Designing a minibinder against a Prevotellaceae cyclic nucleotide-binding domain protein

A phenylalanine on a strand, offering both an aromatic ring and a backbone free to hydrogen bond, marks this site on a cyclic nucleotide-binding domain-containing protein from Prevotellaceae. All structures and binding effects described here are predicted by computation, not measured in a laboratory.

The target sequence, possibly one domain of the protein, is: MLNLYEKLQASPLFNGLTSDNLTQIIGQTRFSFSKYEPHQIIKKEGDACRELTLLINGTLTRKTAADDRSYSVEETEEAPYVMQPERFFGLTQSYSSDFTAMTVCDTLSISKDDVMRLSDEFIIFRLNLVGIVSTVAQKAQRNAWRTFKDDTHGRIIGFLRSHVMKPSGPKTVRIKMTRLASETGESRLKISEELNRLQDNGLLSFSRGIITIPSFEKLMRES

The starting binder, 63 residues long, is: MTEEEAERVFRLAIAFAEYGIEVGPPKGNKIEVEVPKTKDPKVQEEMRRLFPSDKYELIFLPN

Predicted starting complex, target first:
Amino acid sequence: MLNLYEKLQASPLFNGLTSDNLTQIIGQTRFSFSKYEPHQIIKKEGDACRELTLLINGTLTRKTAADDRSYSVEETEEAPYVMQPERFFGLTQSYSSDFTAMTVCDTLSISKDDVMRLSDEFIIFRLNLVGIVSTVAQKAQRNAWRTFKDDTHGRIIGFLRSHVMKPSGPKTVRIKMTRLASETGESRLKISEELNRLQDNGLLSFSRGIITIPSFEKLMRES
Amino acid sequence: MTEEEAERVFRLAIAFAEYGIEVGPPKGNKIEVEVPKTKDPKVQEEMRRLFPSDKYELIFLPN
């Protein structure tokens, strides 16, 4: 079992910091700890990003909805996990997803002022934060230029791939067949036929506007 | 603050995280611990035992 220092050093924010660095950080920084029971909301879309929050134990679900709220994608994230550090600065400093405890979750939070001070004093912490944010930007740009085959399968896969934050793990997509048809530019019949084919192959299940994907990586690999 | 002291206070903070514990920054030679979510005197008494006043400044906030 990893001790607390080893758990923190495994996280993206504290990776590469020595035990002495981490002790100095703890000795000058205010840390807020919270526990969430399953199904409790940790952060809601629109909440101000006043603290940088790290999931240190447990598994949460991240739900992201379309701008008009007509469809959503749920994904899981396991500790250690930093909740939307890319929303901590810039033009829009609010969460863009809902974060809900799936298991018992423990979180650790650091105020924006302390994040800025740590970034000034500890170059590795600053590089970690810049690296995390930069990686999010790079993935978003790559997604914007990704292409898919121009057939019903490719259009469905393209829609799904463009709406997940990570290309692995279970996904739950809540979308009406009429909206999926509209988003993909395919008829409802073609959509239904392809979803049935994917379901028959064990890659997803769908019923009543819910598409359940047990393993996104398997769906991508066998598509 | 030593690595052992930091590990201990974070371990205790996680153990009592259901009460919304805030740890630090240290004030002088004492580690500040604020606890906003408990009114239960038995829980408060246990915390006073685990966060002794020679090393900690333990503060229970009104809800």

At the start, binder residues A17, I21 and V23 form backbone hydrogen bonds with target K35, F33 and F31, respectively. The binder's first helix lays F10 against a hydrophobic patch, while its E22, E32 and E34 form salt bridges with target R30. All changes below are in the binder.

What follows from G to W at position 20 with I to W at position 21? Predicted affinity falls sharply. In the original loop, G20 grazes target F33 and I21 bonds to its backbone, but the mutant cannot be placed reliably. The bulky rings may disrupt this pairing, though neither can be blamed alone.

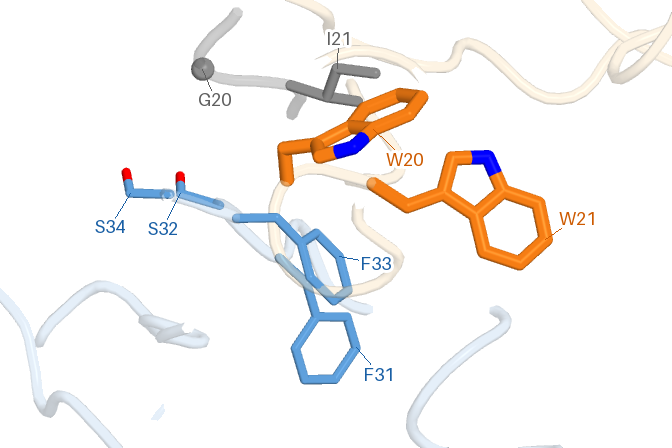
G to W at position 20 and I to W at position 21 are overlaid on the earlier pose near target F31 to S34, with old side chains gray, new ones orange and target residues blue. Here and below, any dashes link polar atoms that lie close in one sampled model; the text counts only contacts that most of the models share.

How does E to D at position 3 fare? Computed binding goes down. E3, in the first helix, rests against target Y5, whereas the mutant has no dependable pose. Aspartate keeps the charge but may be too short to make that contact.

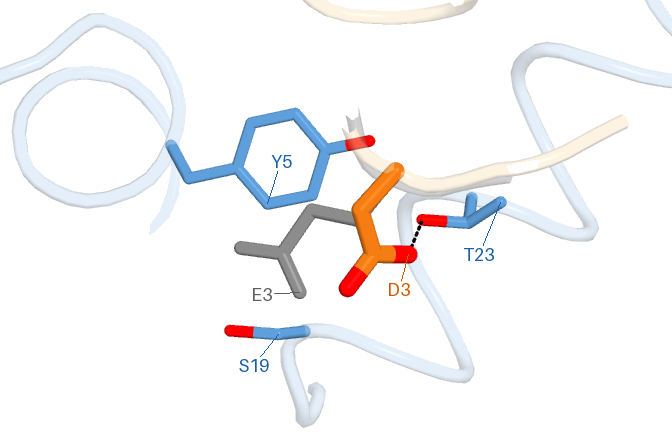
E to D at position 3 is shown with target Y5, S19 and T23.

What about F to M at position 10 with I to V at position 21? The modelled interface improves, and this mutant becomes the running best. M10 keeps the contacts with target L4, I26, F31 and F33 but gives up L108. V21 retains the backbone bond to target F33, and binder I14 now reaches target L4. Flexible methionine may settle into the patch more easily than a rigid ring, but either change could be responsible.

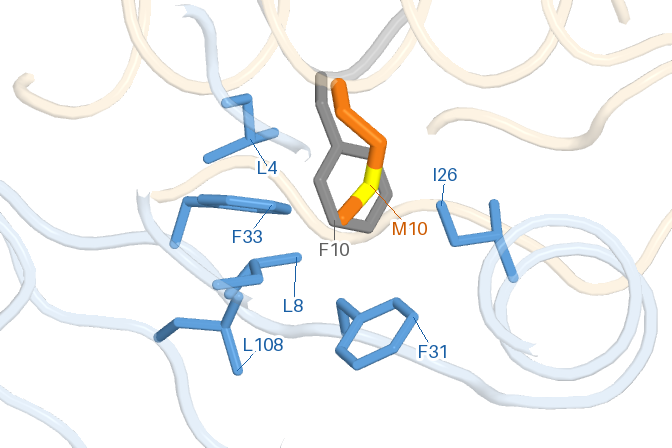
F to M at position 10 is shown among target L4, I26, F31, F33 and L108.

What does V to E at position 23 do? It is predicted to destabilize the complex severely. V23, on the first strand, pairs with the backbone of target F31 and touches target F33; with glutamate, no convincing arrangement emerges. Burying a charge beside that ring is probably costly.

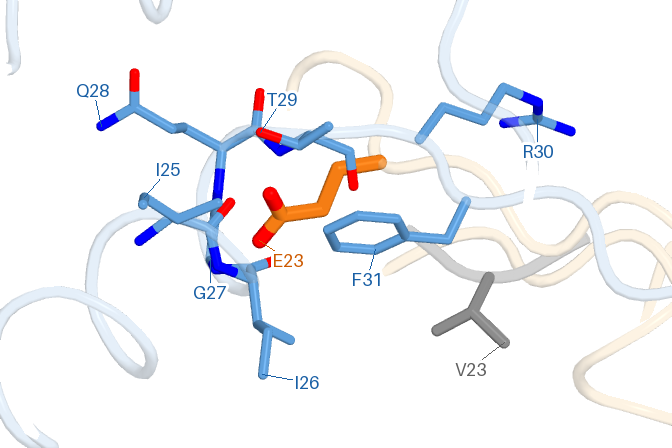
V to E at position 23 is overlaid on the earlier pose beside target I25 to F31.

How does the complex respond to E to W at position 3? Predicted affinity falls. Tryptophan keeps target Y5 and adds L4, S19 and T23, but binder E7 loses target Y5 and binder I14 loses target L4. The large ring seems to gain its contacts at the expense of the rest of the helix.

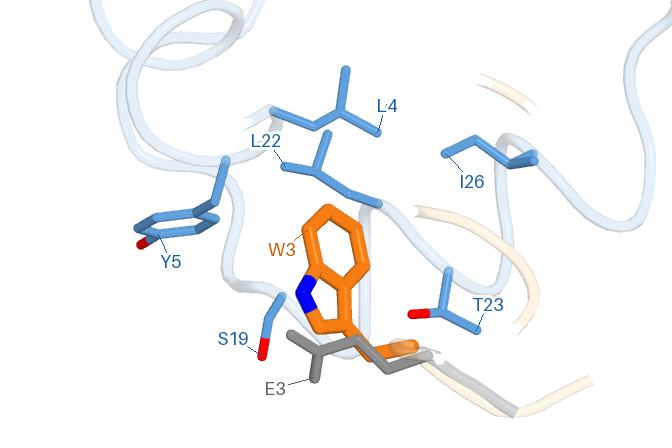
E to W at position 3 appears with target L4, Y5, S19 and T23.

What comes of A to N at position 17? The modelled interface deteriorates badly. A17 sits in a loop against target F33, S34 and K35, bonding to the K35 backbone, while the mutant's placement is uncertain. There may be room here for little more than a methyl group.

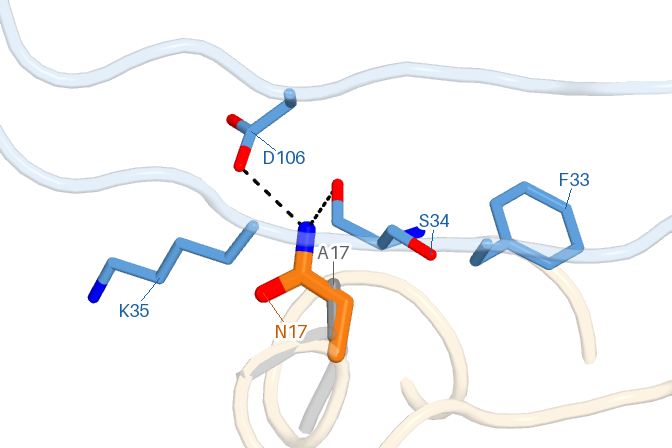
A to N at position 17 appears with target F33, S34, K35 and D106.

What is the effect of E to F at position 3? Computed binding goes down. Phenylalanine touches target Y5 as glutamate does, but binder E7 again loses its own contact there. As with tryptophan, a ring may displace this helical neighbor.

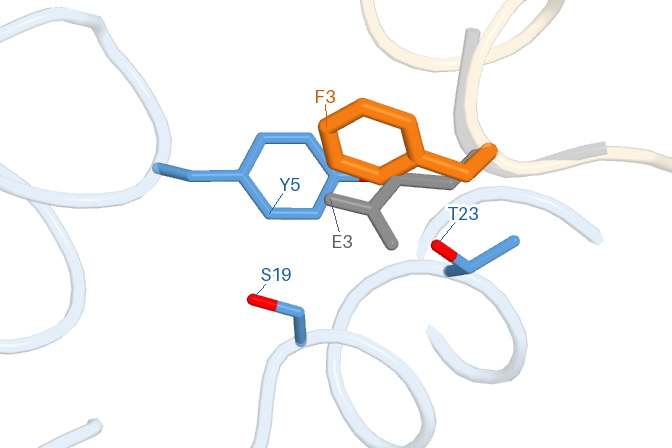
E to F at position 3 is drawn beside target Y5, S19 and T23.

And E to R at position 3? Predicted affinity holds about level, and the running best stands. Arginine keeps the contact with target Y5 and removes a negative charge near target D20, while binder G24 loses its backbone hydrogen bond to target R30. The gain and loss may offset each other.

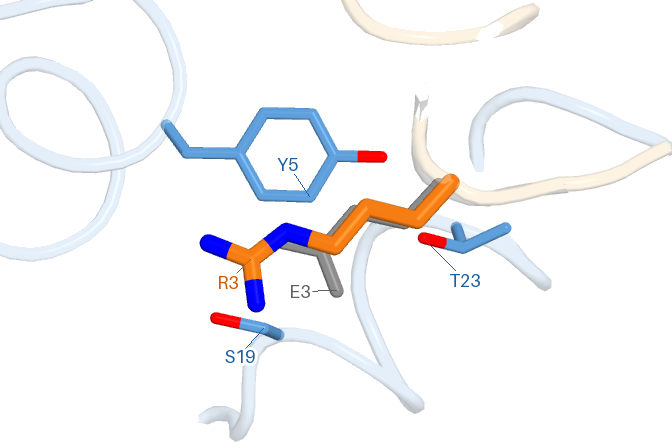
E to R at position 3 is drawn beside target Y5, S19 and T23.

Where does A to W at position 17 lead? Computed binding drops steeply. Alanine's close fit against target F33, S34 and K35 gives way to a complex with no trustworthy pose. Tryptophan differs chemically from asparagine, so size is the likely common problem.

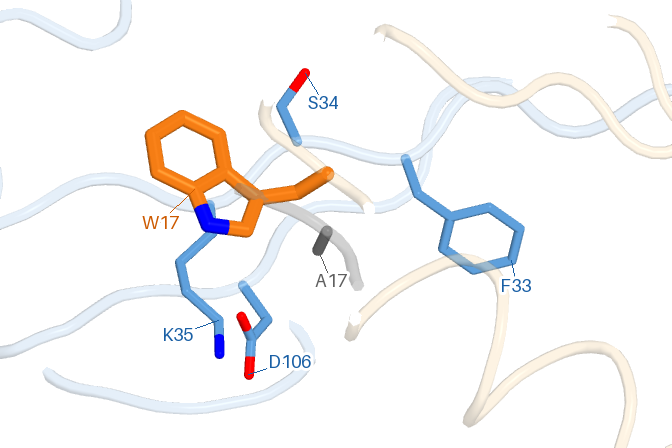
A to W at position 17 is shown with target F33, S34, K35 and D106.

What happens with G to M at position 20 and E to D at position 32? The pair is predicted to destabilize the complex greatly. Beforehand, G20 brushes target F33 and E32, on the second strand, bridges to target R30; afterward, the binder has no well-defined placement. Both mutants replacing G20 fare badly, suggesting that the loop needs glycine's backbone freedom, but neither isolates that change.

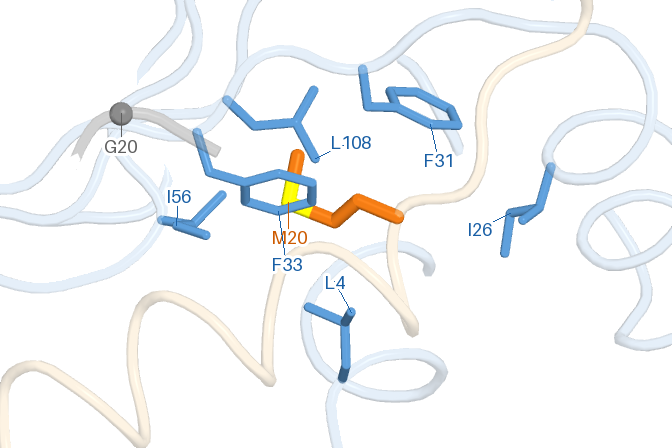
G to M at position 20 is overlaid on the earlier pose, with target residues including F31, F33 and I56.

Does E to D at position 22 matter? Computed binding is essentially unchanged, and the change is not kept. E22 lies against target R30 and S32 and forms a salt bridge with the arginine. The shorter aspartate leaves R30 and hydrogen bonds to S32, which may compensate even though binder G24 also loses its bond to R30.

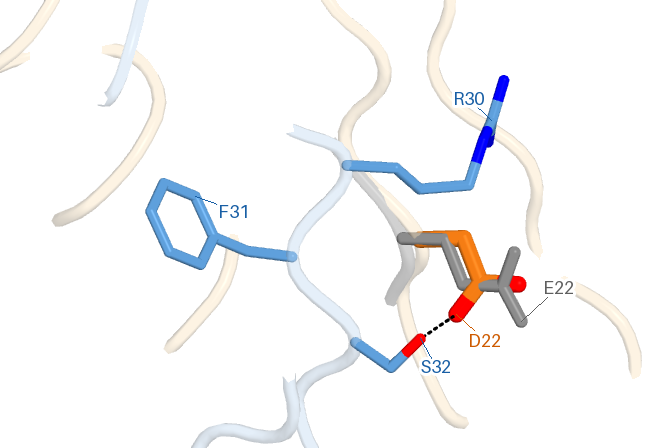
E to D at position 22 appears with target R30, F31 and S32.

How do E to M at position 3 and E to L at position 22 fare together? The modelled interface deteriorates. M3 keeps target Y5 and adds S19, while L22 still touches target R30 and S32 but cannot form the salt bridge. Losing that polar interaction without a replacement is a plausible cause, though the two changes are not separated.

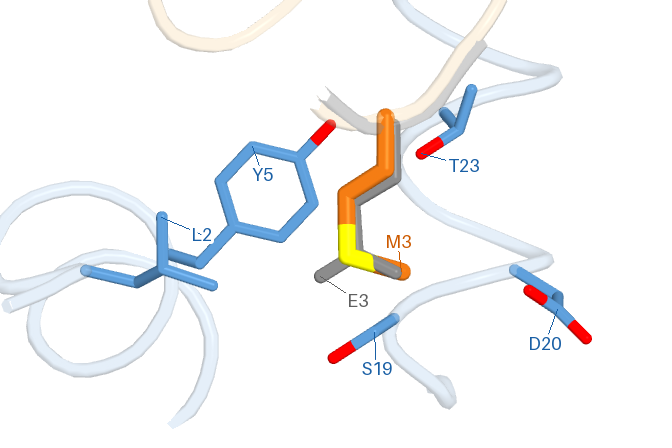
E to M at position 3 appears with target Y5, S19, D20 and T23.

What does G to F at position 24 bring? Predicted affinity rises, giving a new running best. Glycine's backbone hydrogen bond to target R30 is replaced by packing against that residue, and binder M1 and P25 gain target I26 and T29, respectively. Aromatic rings pair well with arginine, which may help outweigh the losses: the salt bridges from binder E32 and E34 to R30, and the packing of binder A17 against target K35.

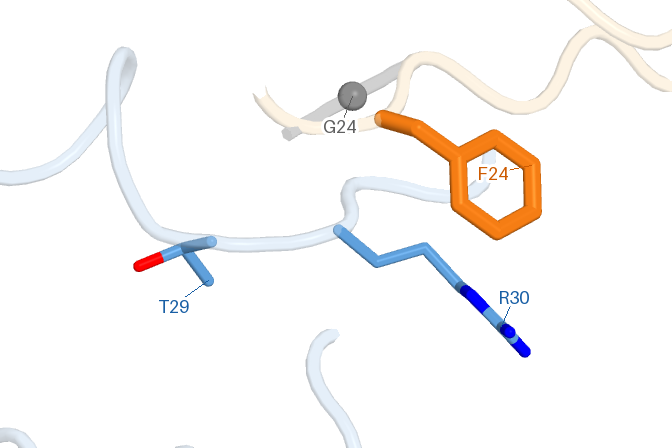
G to F at position 24 is shown beside target T29 and R30.

What results from E to L at position 22 with F to E at position 24? Computed binding goes down. L22 touches target R30 as well as S32, and both E24 and binder E34 form salt bridges with R30. Added charge pairs thus guarantee nothing. The lost ring may matter, but so may L22, which also appears in an earlier mutant with lower predicted affinity.

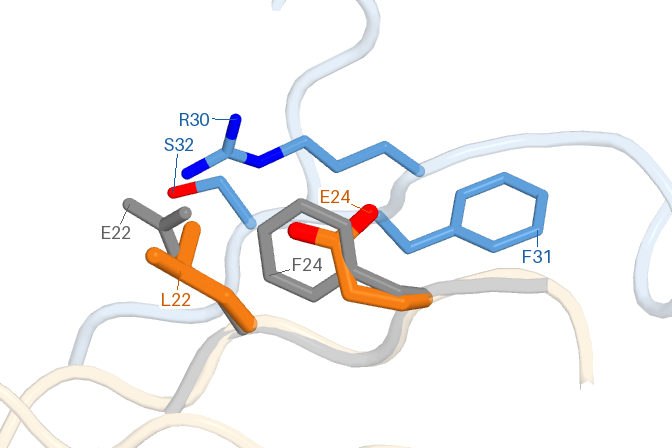
E to L at position 22 and F to E at position 24 are shown with target R30, F31 and S32.

What if E to R at position 3 accompanies A to G at position 13? The combination is predicted to stabilize the complex, and both changes carry forward. R3 touches target Y5 and S19 without placing a like charge near D20. G13 largely gives up alanine's contact with target F33, while binder M10, A17 and V21 gain packing against target L108, K35 and F33, respectively. Removing the methyl group may let the helix settle closer. Arginine alone makes little difference in the earlier mutant, but that mutant lacks F24, so the credit remains uncertain.

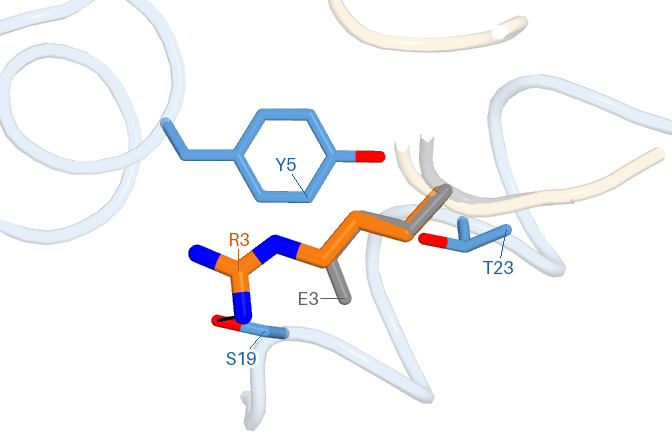
E to R at position 3 is pictured with target Y5, S19 and T23.

How about R to E at position 11? The modelled interface is neither better nor worse, so R11 stays. This helix residue only skims target L4, and glutamate makes no lasting contact, consistent with a peripheral position.

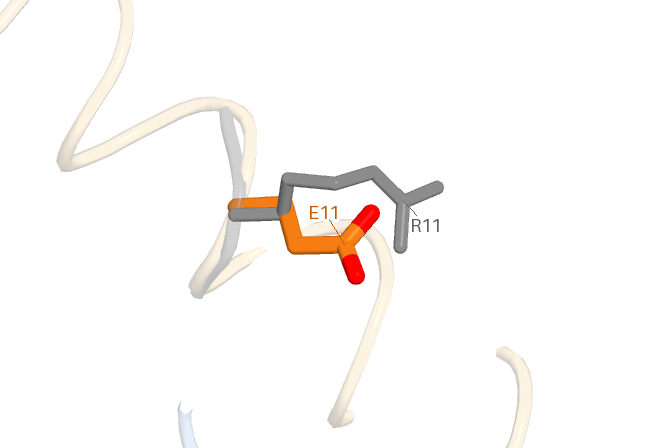
R to E at position 11 is shown with no target residue close enough to draw.

What is the outcome of A to L at position 17? Predicted affinity falls a long way. Leucine keeps target F33, S34 and K35 and adds D106, while binder I14 gains target I56 and binder E18 bridges to K35. However, the backbone hydrogen bond to K35 disappears. The larger side chain probably pushes the backbones apart, in keeping with the other changes at this position.

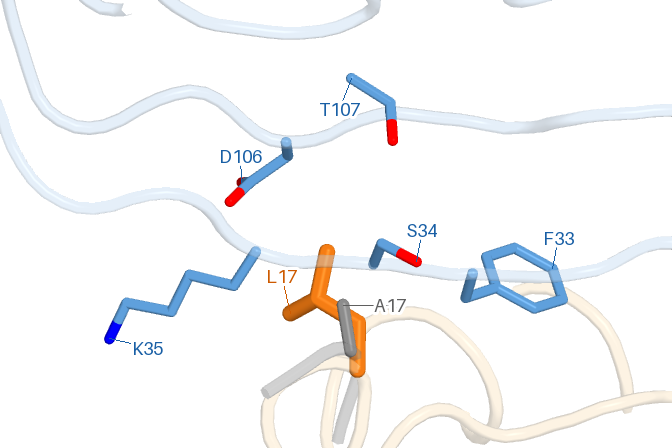
A to L at position 17 is pictured with target F33, S34, K35 and D106.

What does E to R at position 34 do? Computed binding goes up, and the mutant becomes the running best. At this stage neither side chain at this second-strand position touches the target consistently, so the contacts do not explain the gain.

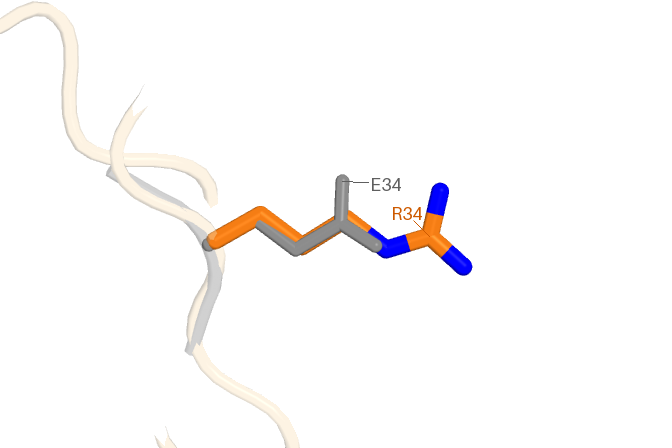
E to R at position 34 is shown with no target residue close enough to draw.

That mutant is the best overall, with a confidently modelled interface and predicted binding far above that of the start. It carries R3, M10, G13, V21, F24 and R34.

Its sequence is: MTREEAERVMRLGIAFAEYGVEVFPPKGNKIEVRVPKTKDPKVQEEMRRLFPSDKYELIFLPN

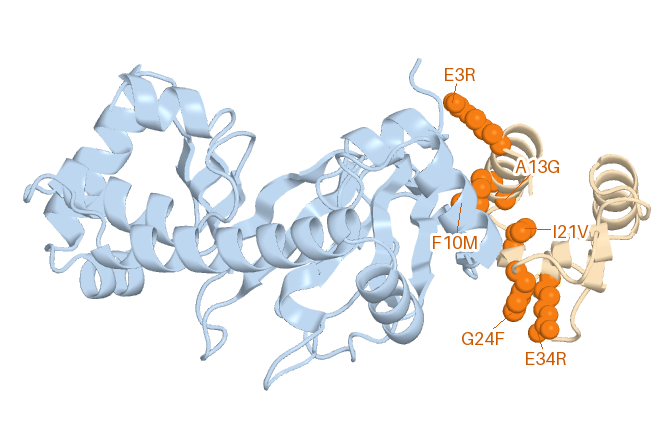
The whole final complex has the target in pale blue, the binder in pale orange and the side chains that differ from the start as orange spheres.

The predictions favor a binder whose positions 17, 21 and 23 keep their backbone hydrogen bonds to target K35, F33 and F31. That means a small alanine at 17 and compact hydrophobic residues such as valine at 21 and 23, probably with glycine at 20. Along the helix, M10 and I14 cover the hydrophobic patch around target L4 and F33, and arginine at 3 is favored in company with glycine at 13. Near target R30 and S32, the preference is for phenylalanine at 24 and, less certainly, an acidic residue at 22. The predictions argue against larger side chains at 17, glutamate at 23, aspartate or aromatic rings at 3, and extra contacts bought at the cost of backbone pairing.